Mutating a minibinder against a Trichomonas vaginalis KilA-N domain-containing protein

The target is a KilA-N domain-containing protein from Trichomonas vaginalis.

Target sequence: MRKEMENKLEAKDKSIQKRIPRSVPKGKEKNYKYMIYTEEMENEEDKDMVMLHLVRRNNKSFYDLAKIYKSDKNWFYRENLPISMTPNEDVKQIVQDTLPQTHYDMKGCTILTFKEDLPLLKEKITEYFDNFKQAE

Starting binder sequence: MRIMKLIKEIGELLERVREKFKREGKDYEDFKEDFARIRELLEELKAALKSSDDAEDPYGIKALRKLRREYRRLVKEAR

The two are predicted to dock like this:
Amino acid sequence: MRKEMENKLEAKDKSIQKRIPRSVPKGKEKNYKYMIYTEEMENEEDKDMVMLHLVRRNNKSFYDLAKIYKSDKNWFYRENLPISMTPNEDVKQIVQDTLPQTHYDMKGCTILTFKEDLPLLKEKITEYFDNFKQAE
Amino acid sequence: MRIMKLIKEIGELLERVREKFKREGKDYEDFKEDFARIRELLEELKAALKSSDDAEDPYGIKALRKLRREYRRLVKEAR
């Protein structure tokens, strides 16, 4: 009984350590904010397209985006994300997994796509972020 | 192949208009039918991009944007 209890405590301790990101110093675990905002195309012929900007910021540096966050350009927003999450790479992968290659072009932290694709993309991105929160 | 054929045809029409500008001048009314045909093909290219299941096609939304820009530039020169 005593040895079984010690093994159970060790297994629980290993499970807890596995869930805590090793790259985050103790007492400096910070929640991040993530936003995807839209940019209208300049040319009238391209009004069926949209640019998505992928932005991850800590709480302090997010202040520079406050105007965009409060505007109708704010397309997708989440906060309290763990530092271990890689949302830009994950969102890019979701776009690649969701849309035909002919529907998007990616450069850095921007994605060119058709406006008609936005509802499906938002559904898949929302599903990812909601499922990630549950797995915490 | 349809996407590549459309891109090639649009590019050839754009070049043909550009050559005519050098020889015949840039009066929009003289190119009205050429511009209408290019607009039609640009819409067909958009439709082909949206319906494509060809994962190996190297051309996509970026090519459409580029060709639209070239078209708009020629229309502006004619006006």

Every structure and every effect on binding described here comes from computation, not from experiment.

1. What happens to binding in the binder variant with valine in place of Ser52 and leucine in place of Ile61? It likely goes down sharply. In the starting design, which remains the baseline, Ile61 on helix 3 nestles against the target's Met49, His103, Tyr104, Leu112, Thr113 and Phe114, and its backbone hydrogen-bonds to that of target Thr102. Loop residue Ser52 only grazes the target. Leucine's different branching may fit this largely hydrophobic patch poorly, but the variant cannot be placed reliably, and either mutation could be responsible.

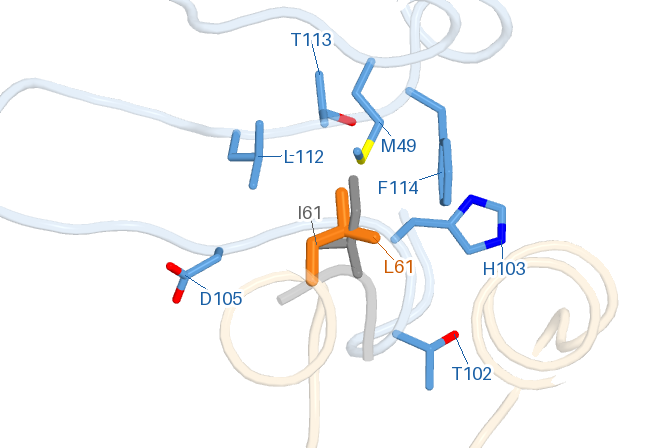
Leucine (orange) in place of Ile61 (gray), with target residues including Met49, Leu112 and Phe114 in blue. Throughout, dashed lines are the polar contacts of just the one model drawn; a bond that most other predictions lack is treated as absent in the text.

2. Would you expect proline in place of Ala55, leucine in place of Tyr71 and glutamine in place of Arg79 to loosen this binder's hold on the target? No, the predicted hold tightens, and all three join the baseline. Loop position 55 brushes target Gln101 before and after, while positions 71 and 79 make no lasting contact. The contacts do not explain the gain, though proline may stiffen the loop.

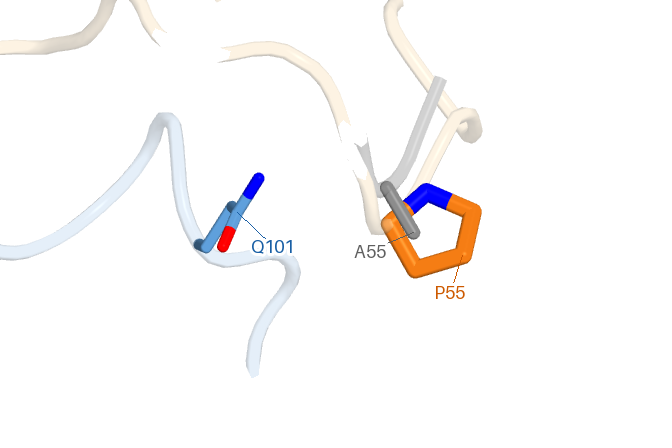
Proline in place of Ala55, beside target Gln101.

3. How is the thermodynamic favourability of binding affected by histidine in place of Tyr59, tyrosine in place of Ile61 and asparagine in place of Arg69? It is predicted to fall steeply, so the baseline stands. Binder Tyr59 and Arg69 only skim target Thr102 and Glu45, respectively, whereas Ile61 is central. A bulky ring with a polar tip may suit its hydrophobic site badly, although there is no dependable model of this complex to check.

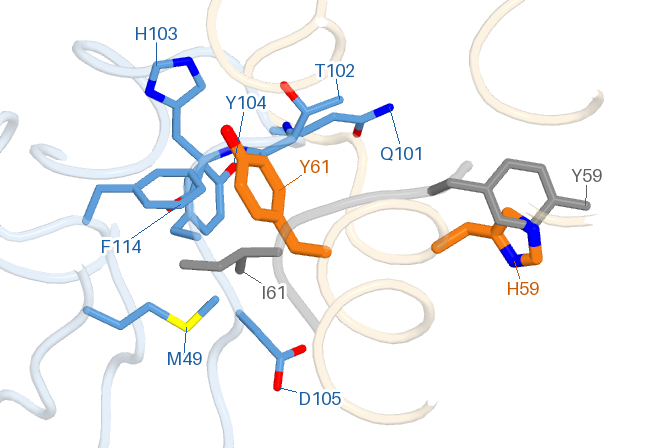
Tyrosine in place of Ile61 and histidine in place of Tyr59, overlaid on the earlier pose near target Met49, Thr102 and Phe114.

4. What happens to binding with asparagine in place of Tyr59, serine in place of Gly60 and glycine in place of Ile61? It likely drops a long way, and the mutations are discarded. No clear binding arrangement emerges. Glycine removes the side chain that covers target Met49, Leu112 and Phe114, a plausible cause, though the other mutations, both near target Thr102, may contribute.

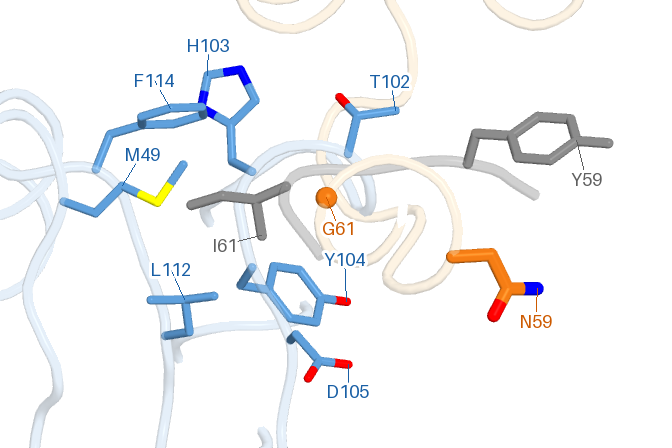
Glycine in place of Ile61 and asparagine in place of Tyr59, overlaid on the earlier pose near target Met49, Thr102 and Leu112.

5. Would you expect isoleucine in place of Leu49 and glycine in place of Tyr59 to loosen the binder's hold? No, the modelled hold tightens, and this becomes the baseline. On helix 2, Ile49 still rests against target Thr102 and now also reaches Phe114, while its backbone hydrogen bond shifts from target Thr102 to His103. Position 59 stays in marginal contact. Extra hydrophobic packing may help, as may glycine's freedom to bend the loop.

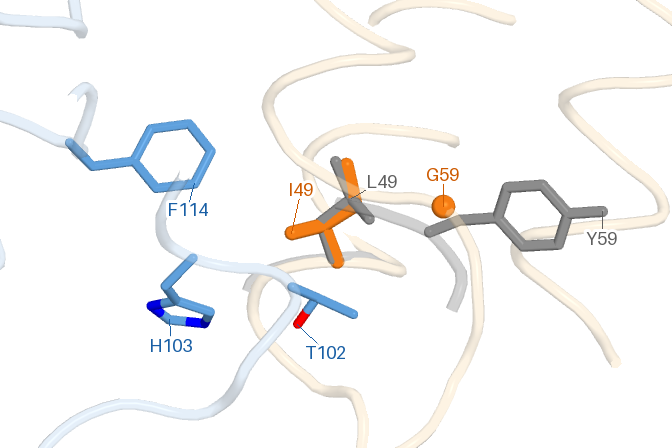
Isoleucine in place of Leu49 and glycine in place of Tyr59 near target Thr102, His103 and Phe114, with the old binder overlaid on the new pose.

6. How is the favourability of binding affected by tyrosine in place of Asp57, tyrosine in place of Ile61 and asparagine in place of Lys62? It is computed to go down greatly, leaving the baseline unchanged. Tyr61 keeps isoleucine's partners and adds a hydrogen bond to the backbone of target Thr113. Asn62 stays against target Asp105 and hydrogen-bonds to it, and position 57 remains peripheral. These contacts do not account for the loss, a reminder that added hydrogen bonds need not improve a design.

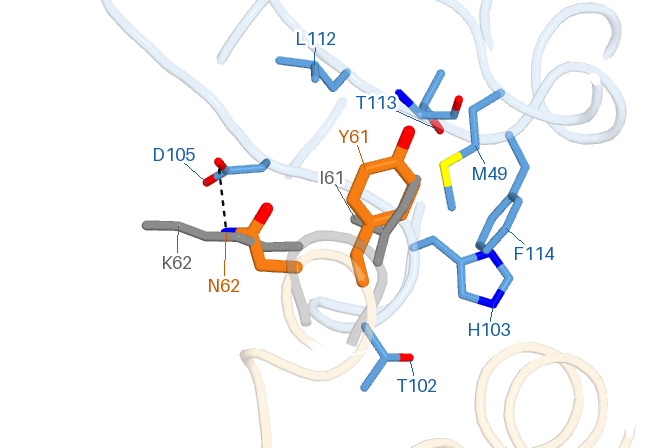
Tyrosine in place of Ile61 and asparagine in place of Lys62, near target Asp105, Thr113 and Phe114.

7. What happens to binding with lysine in place of Ile7, alanine in place of Ser51 and alanine in place of Pro58? It likely goes up, and all three enter the baseline. Positions 7 and 51 stay off the interface, but Ala58 settles against target Gln101, which proline does not. The binder's Gly59 gains a backbone-to-backbone hydrogen bond with that glutamine, and its Ser52 backbone bonds to target Thr102, although Ile49 loses its bond to target His103. Removing the rigid proline may let the loop lie closer to the target.

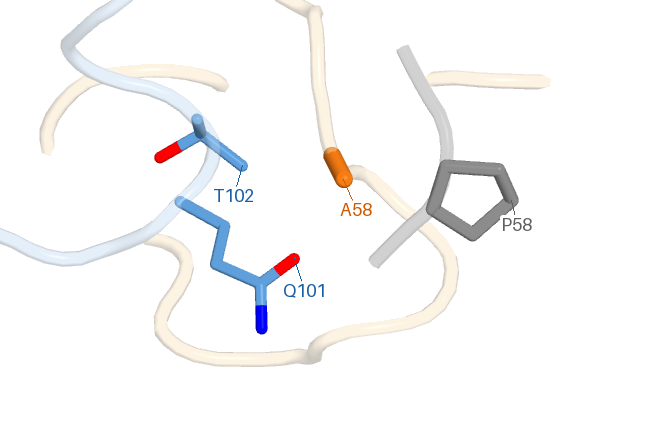
Alanine in place of Pro58, beside target Gln101 and Thr102.

8. Would you expect leucine in place of Asp57, histidine in place of Gly60 and tyrosine in place of Arg69 to loosen the hold? Yes, it is predicted to loosen greatly, and the baseline is kept. All three original residues touch the target only lightly, yet the variant finds no convincing position. Gly60 lies at the start of helix 3, close to target Thr102, where there may be little room for a side chain.

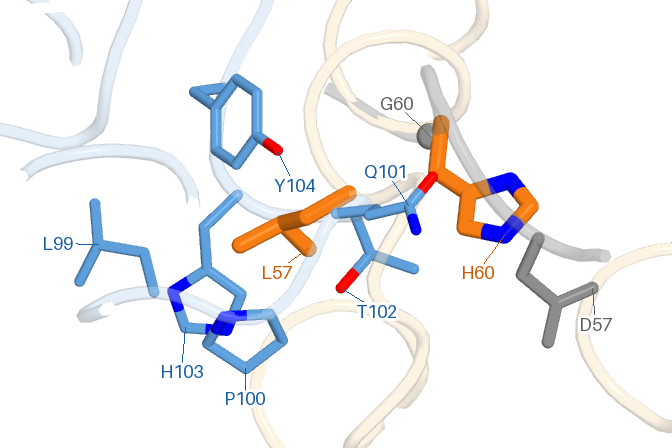
Histidine in place of Gly60 and leucine in place of Asp57, overlaid on the earlier pose beside target Leu99 through Tyr104.

9. How is the favourability of binding affected by proline in place of Asp54, valine in place of Ile61 and alanine in place of Arg72? It is expected to fall sharply, so none is kept. The shorter Val61 no longer reaches target Thr113. Ala72, on helix 3, gives up arginine's hydrogen bond to target Asn43 and salt bridge with Glu45. These losses seem to outweigh new packing of binder Pro54 against target Thr102 and binder Arg65 against target Leu112.

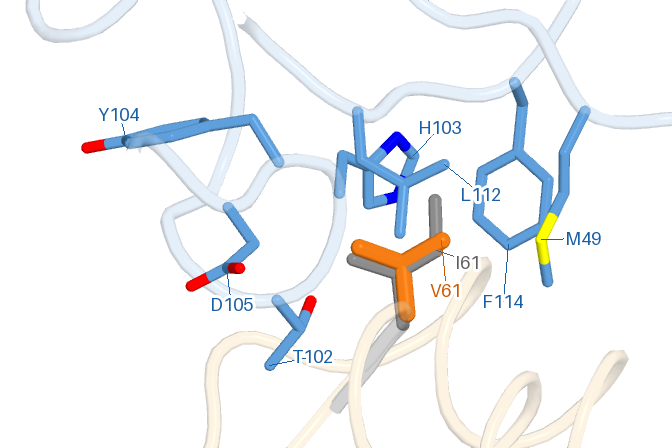
Valine in place of Ile61, near target Met49, Leu112 and Phe114.

10. What happens to binding with valine in place of Ile3, isoleucine in place of Asp53 and lysine in place of Asp57? It likely goes down, and the baseline stays. Their faint contacts with target Pro100 and Thr102 disappear, as do the links from binder Ser52, Ala58 and Gly59 to target Gln101 and Thr102. The aspartates may therefore help shape the loop while hardly meeting the target themselves.

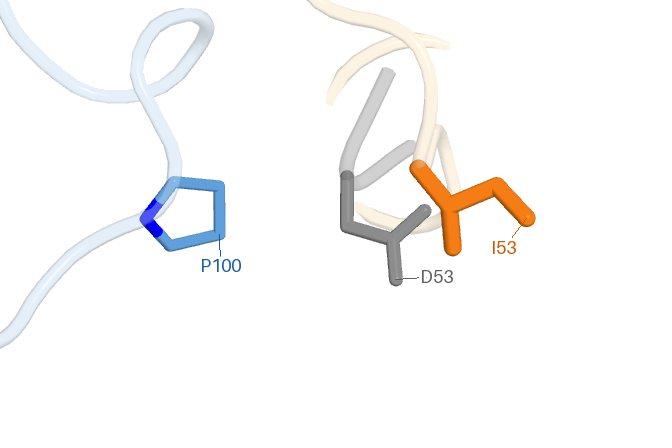
Isoleucine in place of Asp53, beside target Pro100.

11. Would you expect serine in place of Ala58, valine in place of Gly59 and lysine in place of Arg69 to loosen the hold? Yes, the computed hold is much looser, and the variant is dropped. Positions 58 and 59 let go of target Gln101, and position 69 leaves target Glu45. Binder Ser52 and Arg72 also lose hydrogen bonds. Branched valine may disfavour a loop shape open to glycine, and new backbone bonds from binder Pro55 and Asp57 to target Gln101 apparently do not compensate.

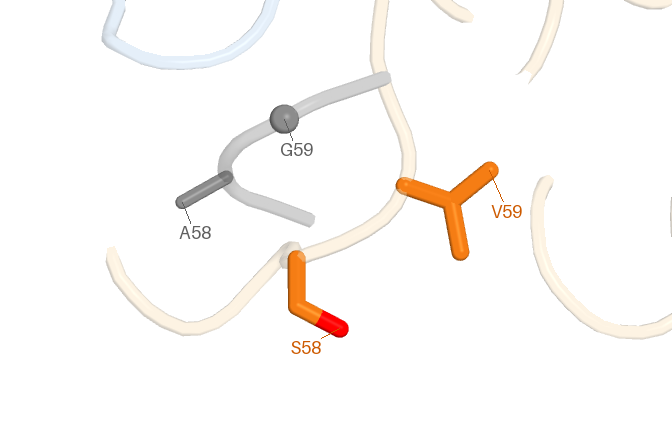
Valine in place of Gly59 and serine in place of Ala58, with the old binder overlaid on the new pose and no target residue near enough to draw.

12. How is the favourability of binding affected by tryptophan in place of Ile49, asparagine in place of Asp57 and asparagine in place of Ala58? A large decrease is predicted, so the baseline holds. Trp49 stays on target Thr102 but misses Phe114, suggesting that shape matters more here than bulk. Asn57 loses its slight contact, binder positions 58 and 59 detach from target Gln101, and binder Lys46 no longer lies against target Asp48.

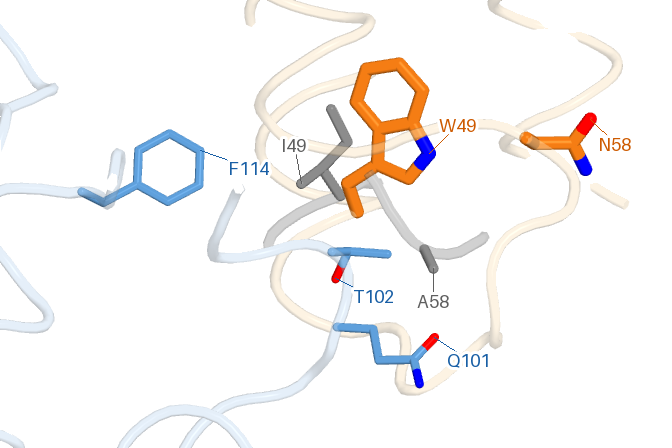
Tryptophan in place of Ile49 and asparagine in place of Ala58, near target Gln101, Thr102 and Phe114.

13. What happens to binding with glutamate in place of Lys5 and leucine in place of Arg65? It likely stays about the same, and neither is adopted. Position 5 is off the interface. On helix 3, Leu65 keeps arginine's packing against target Met41 and Met49 and extends it to Asp46 and Leu112, while binder Arg72 gains a salt bridge with target Asp46. Arg65 may thus serve mainly through its hydrocarbon stem, which leucine can mimic.

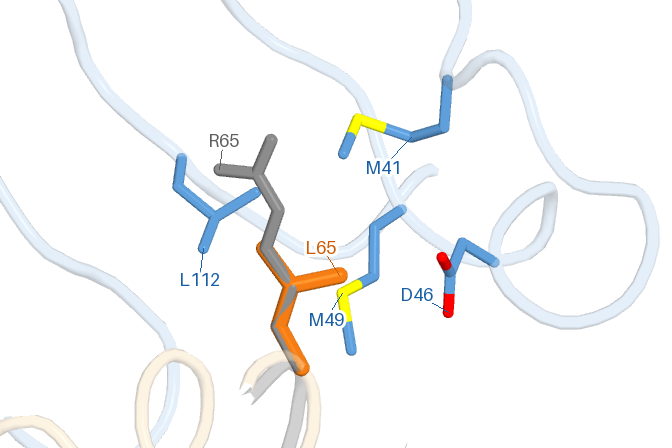
Leucine in place of Arg65 near target Met41, Asp46, Met49 and Leu112, with the old binder overlaid on the new pose.

14. Would you expect arginine in place of Lys50, alanine in place of Gly59 and leucine in place of Ile61 to loosen the hold? Yes, it is predicted to loosen, and the baseline remains. Arg50 on helix 2 keeps lysine's salt bridge with target Glu116 and adds one with Asp117, and binder Lys46 and Arg65 gain salt bridges too. However, Leu61 loses target His103, Thr113 and the backbone bond with Thr102, while binder positions 58 and 59 leave target Gln101. Extra charge pairs seem a poor substitute for that close fit.

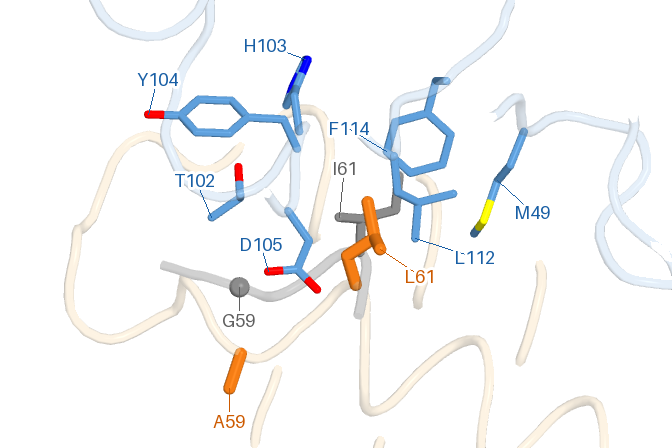
Leucine in place of Ile61 and alanine in place of Gly59, near target Met49, Thr102 and Phe114.

15. How is the favourability of binding affected by isoleucine in place of Lys46, lysine in place of Gly60 and lysine in place of Arg68? It is computed to plunge, so all three are set aside. In the baseline, Lys46 pairs with target Asp48, while Arg68 forms salt bridges with target Asp46 and Asp48 and hydrogen-bonds to the Glu45 backbone. The mutations could weaken this network or crowd position 60, but the variant's placement is too uncertain to tell.

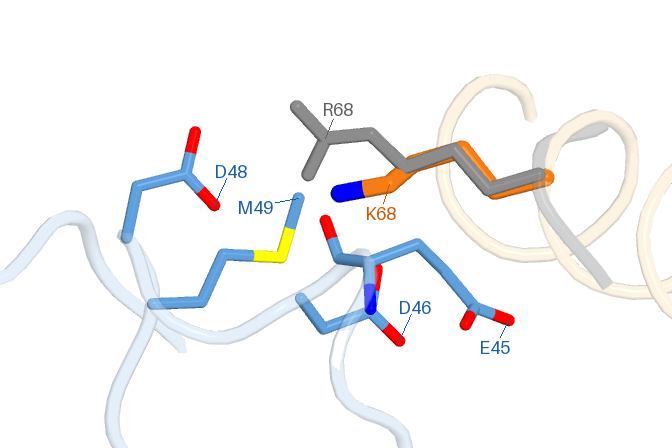
Lysine in place of Arg68, overlaid on the earlier pose near target Glu45, Asp46 and Asp48.

16. What happens to binding with arginine in place of Ile61, glutamine in place of Arg65 and histidine in place of Arg72? It likely falls a great deal, and the baseline is retained. Without a trustworthy structure, the reasons are inferred: Arg61 would push a charge into the hydrophobic patch, Gln65 offers less hydrocarbon to target Met41 and Met49, and the mostly neutral His72 would pair poorly with target Glu45.

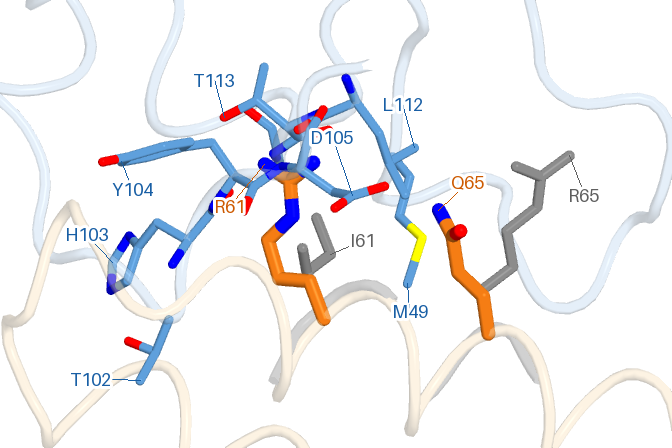
Arginine in place of Ile61 and glutamine in place of Arg65, overlaid on the earlier pose near target Met49, Leu112 and Phe114.

17. Would you expect threonine in place of Asp54, isoleucine in place of Ala58 and leucine in place of Arg72 to loosen the hold? Yes, the modelled hold loosens, and the baseline stands. Leu72 still touches target Asn43 but cannot supply arginine's hydrogen bond or its salt bridge with target Glu45. Position 54 stays marginal, Ile58 leaves target Gln101, and binder Ser52 and Gly59 lose their backbone bonds, though Ile49 regains its bond to target His103. Both the lost charge and the disturbed loop may matter.

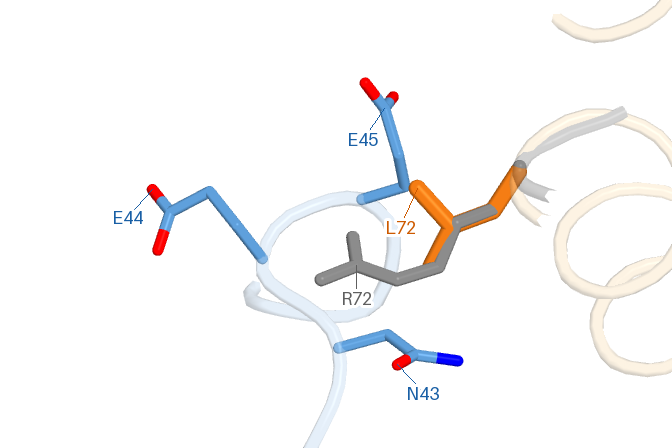
Leucine in place of Arg72, beside target Asn43, Glu44 and Glu45.

The best design overall comes from trial 7. It carries the mutations of trials 2, 5 and 7 and is predicted to bind far better than the start.

Final binder sequence: MRIMKLKKEIGELLERVREKFKREGKDYEDFKEDFARIRELLEELKAAIKASDDPEDAGGIKALRKLRRELRRLVKEAQ

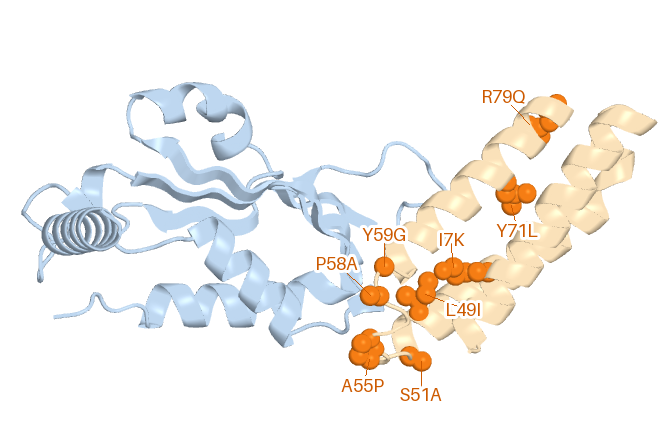
The whole final complex, with the target pale blue, the binder pale orange and side chains that differ from the start as orange spheres.

What does this target want from a binder? The predictions favour isoleucine at binder position 61, fitted against the target's Met49, Tyr104, Leu112 and Phe114. Every variant that replaces it fares worse, although each also carries other mutations. Around it, the binder's Ile49 and Leu64 supply hydrophobic packing, and position 65 appears to accept either arginine or leucine.

The predictions also favour positive side chains facing the target's acidic residues: binder Lys46 and Arg68 at target Asp48, Arg68 also at target Asp46, Arg72 at target Glu45, and Lys50 at target Glu116. Small residues at binder positions 58 to 60 (alanine, glycine and glycine) seem to let the backbone lie along target Gln101 and Thr102. The changes to avoid, judging from these combined mutations, are enlarging those small residues, replacing Ile61, putting tryptophan at position 49 and removing the charge at position 72.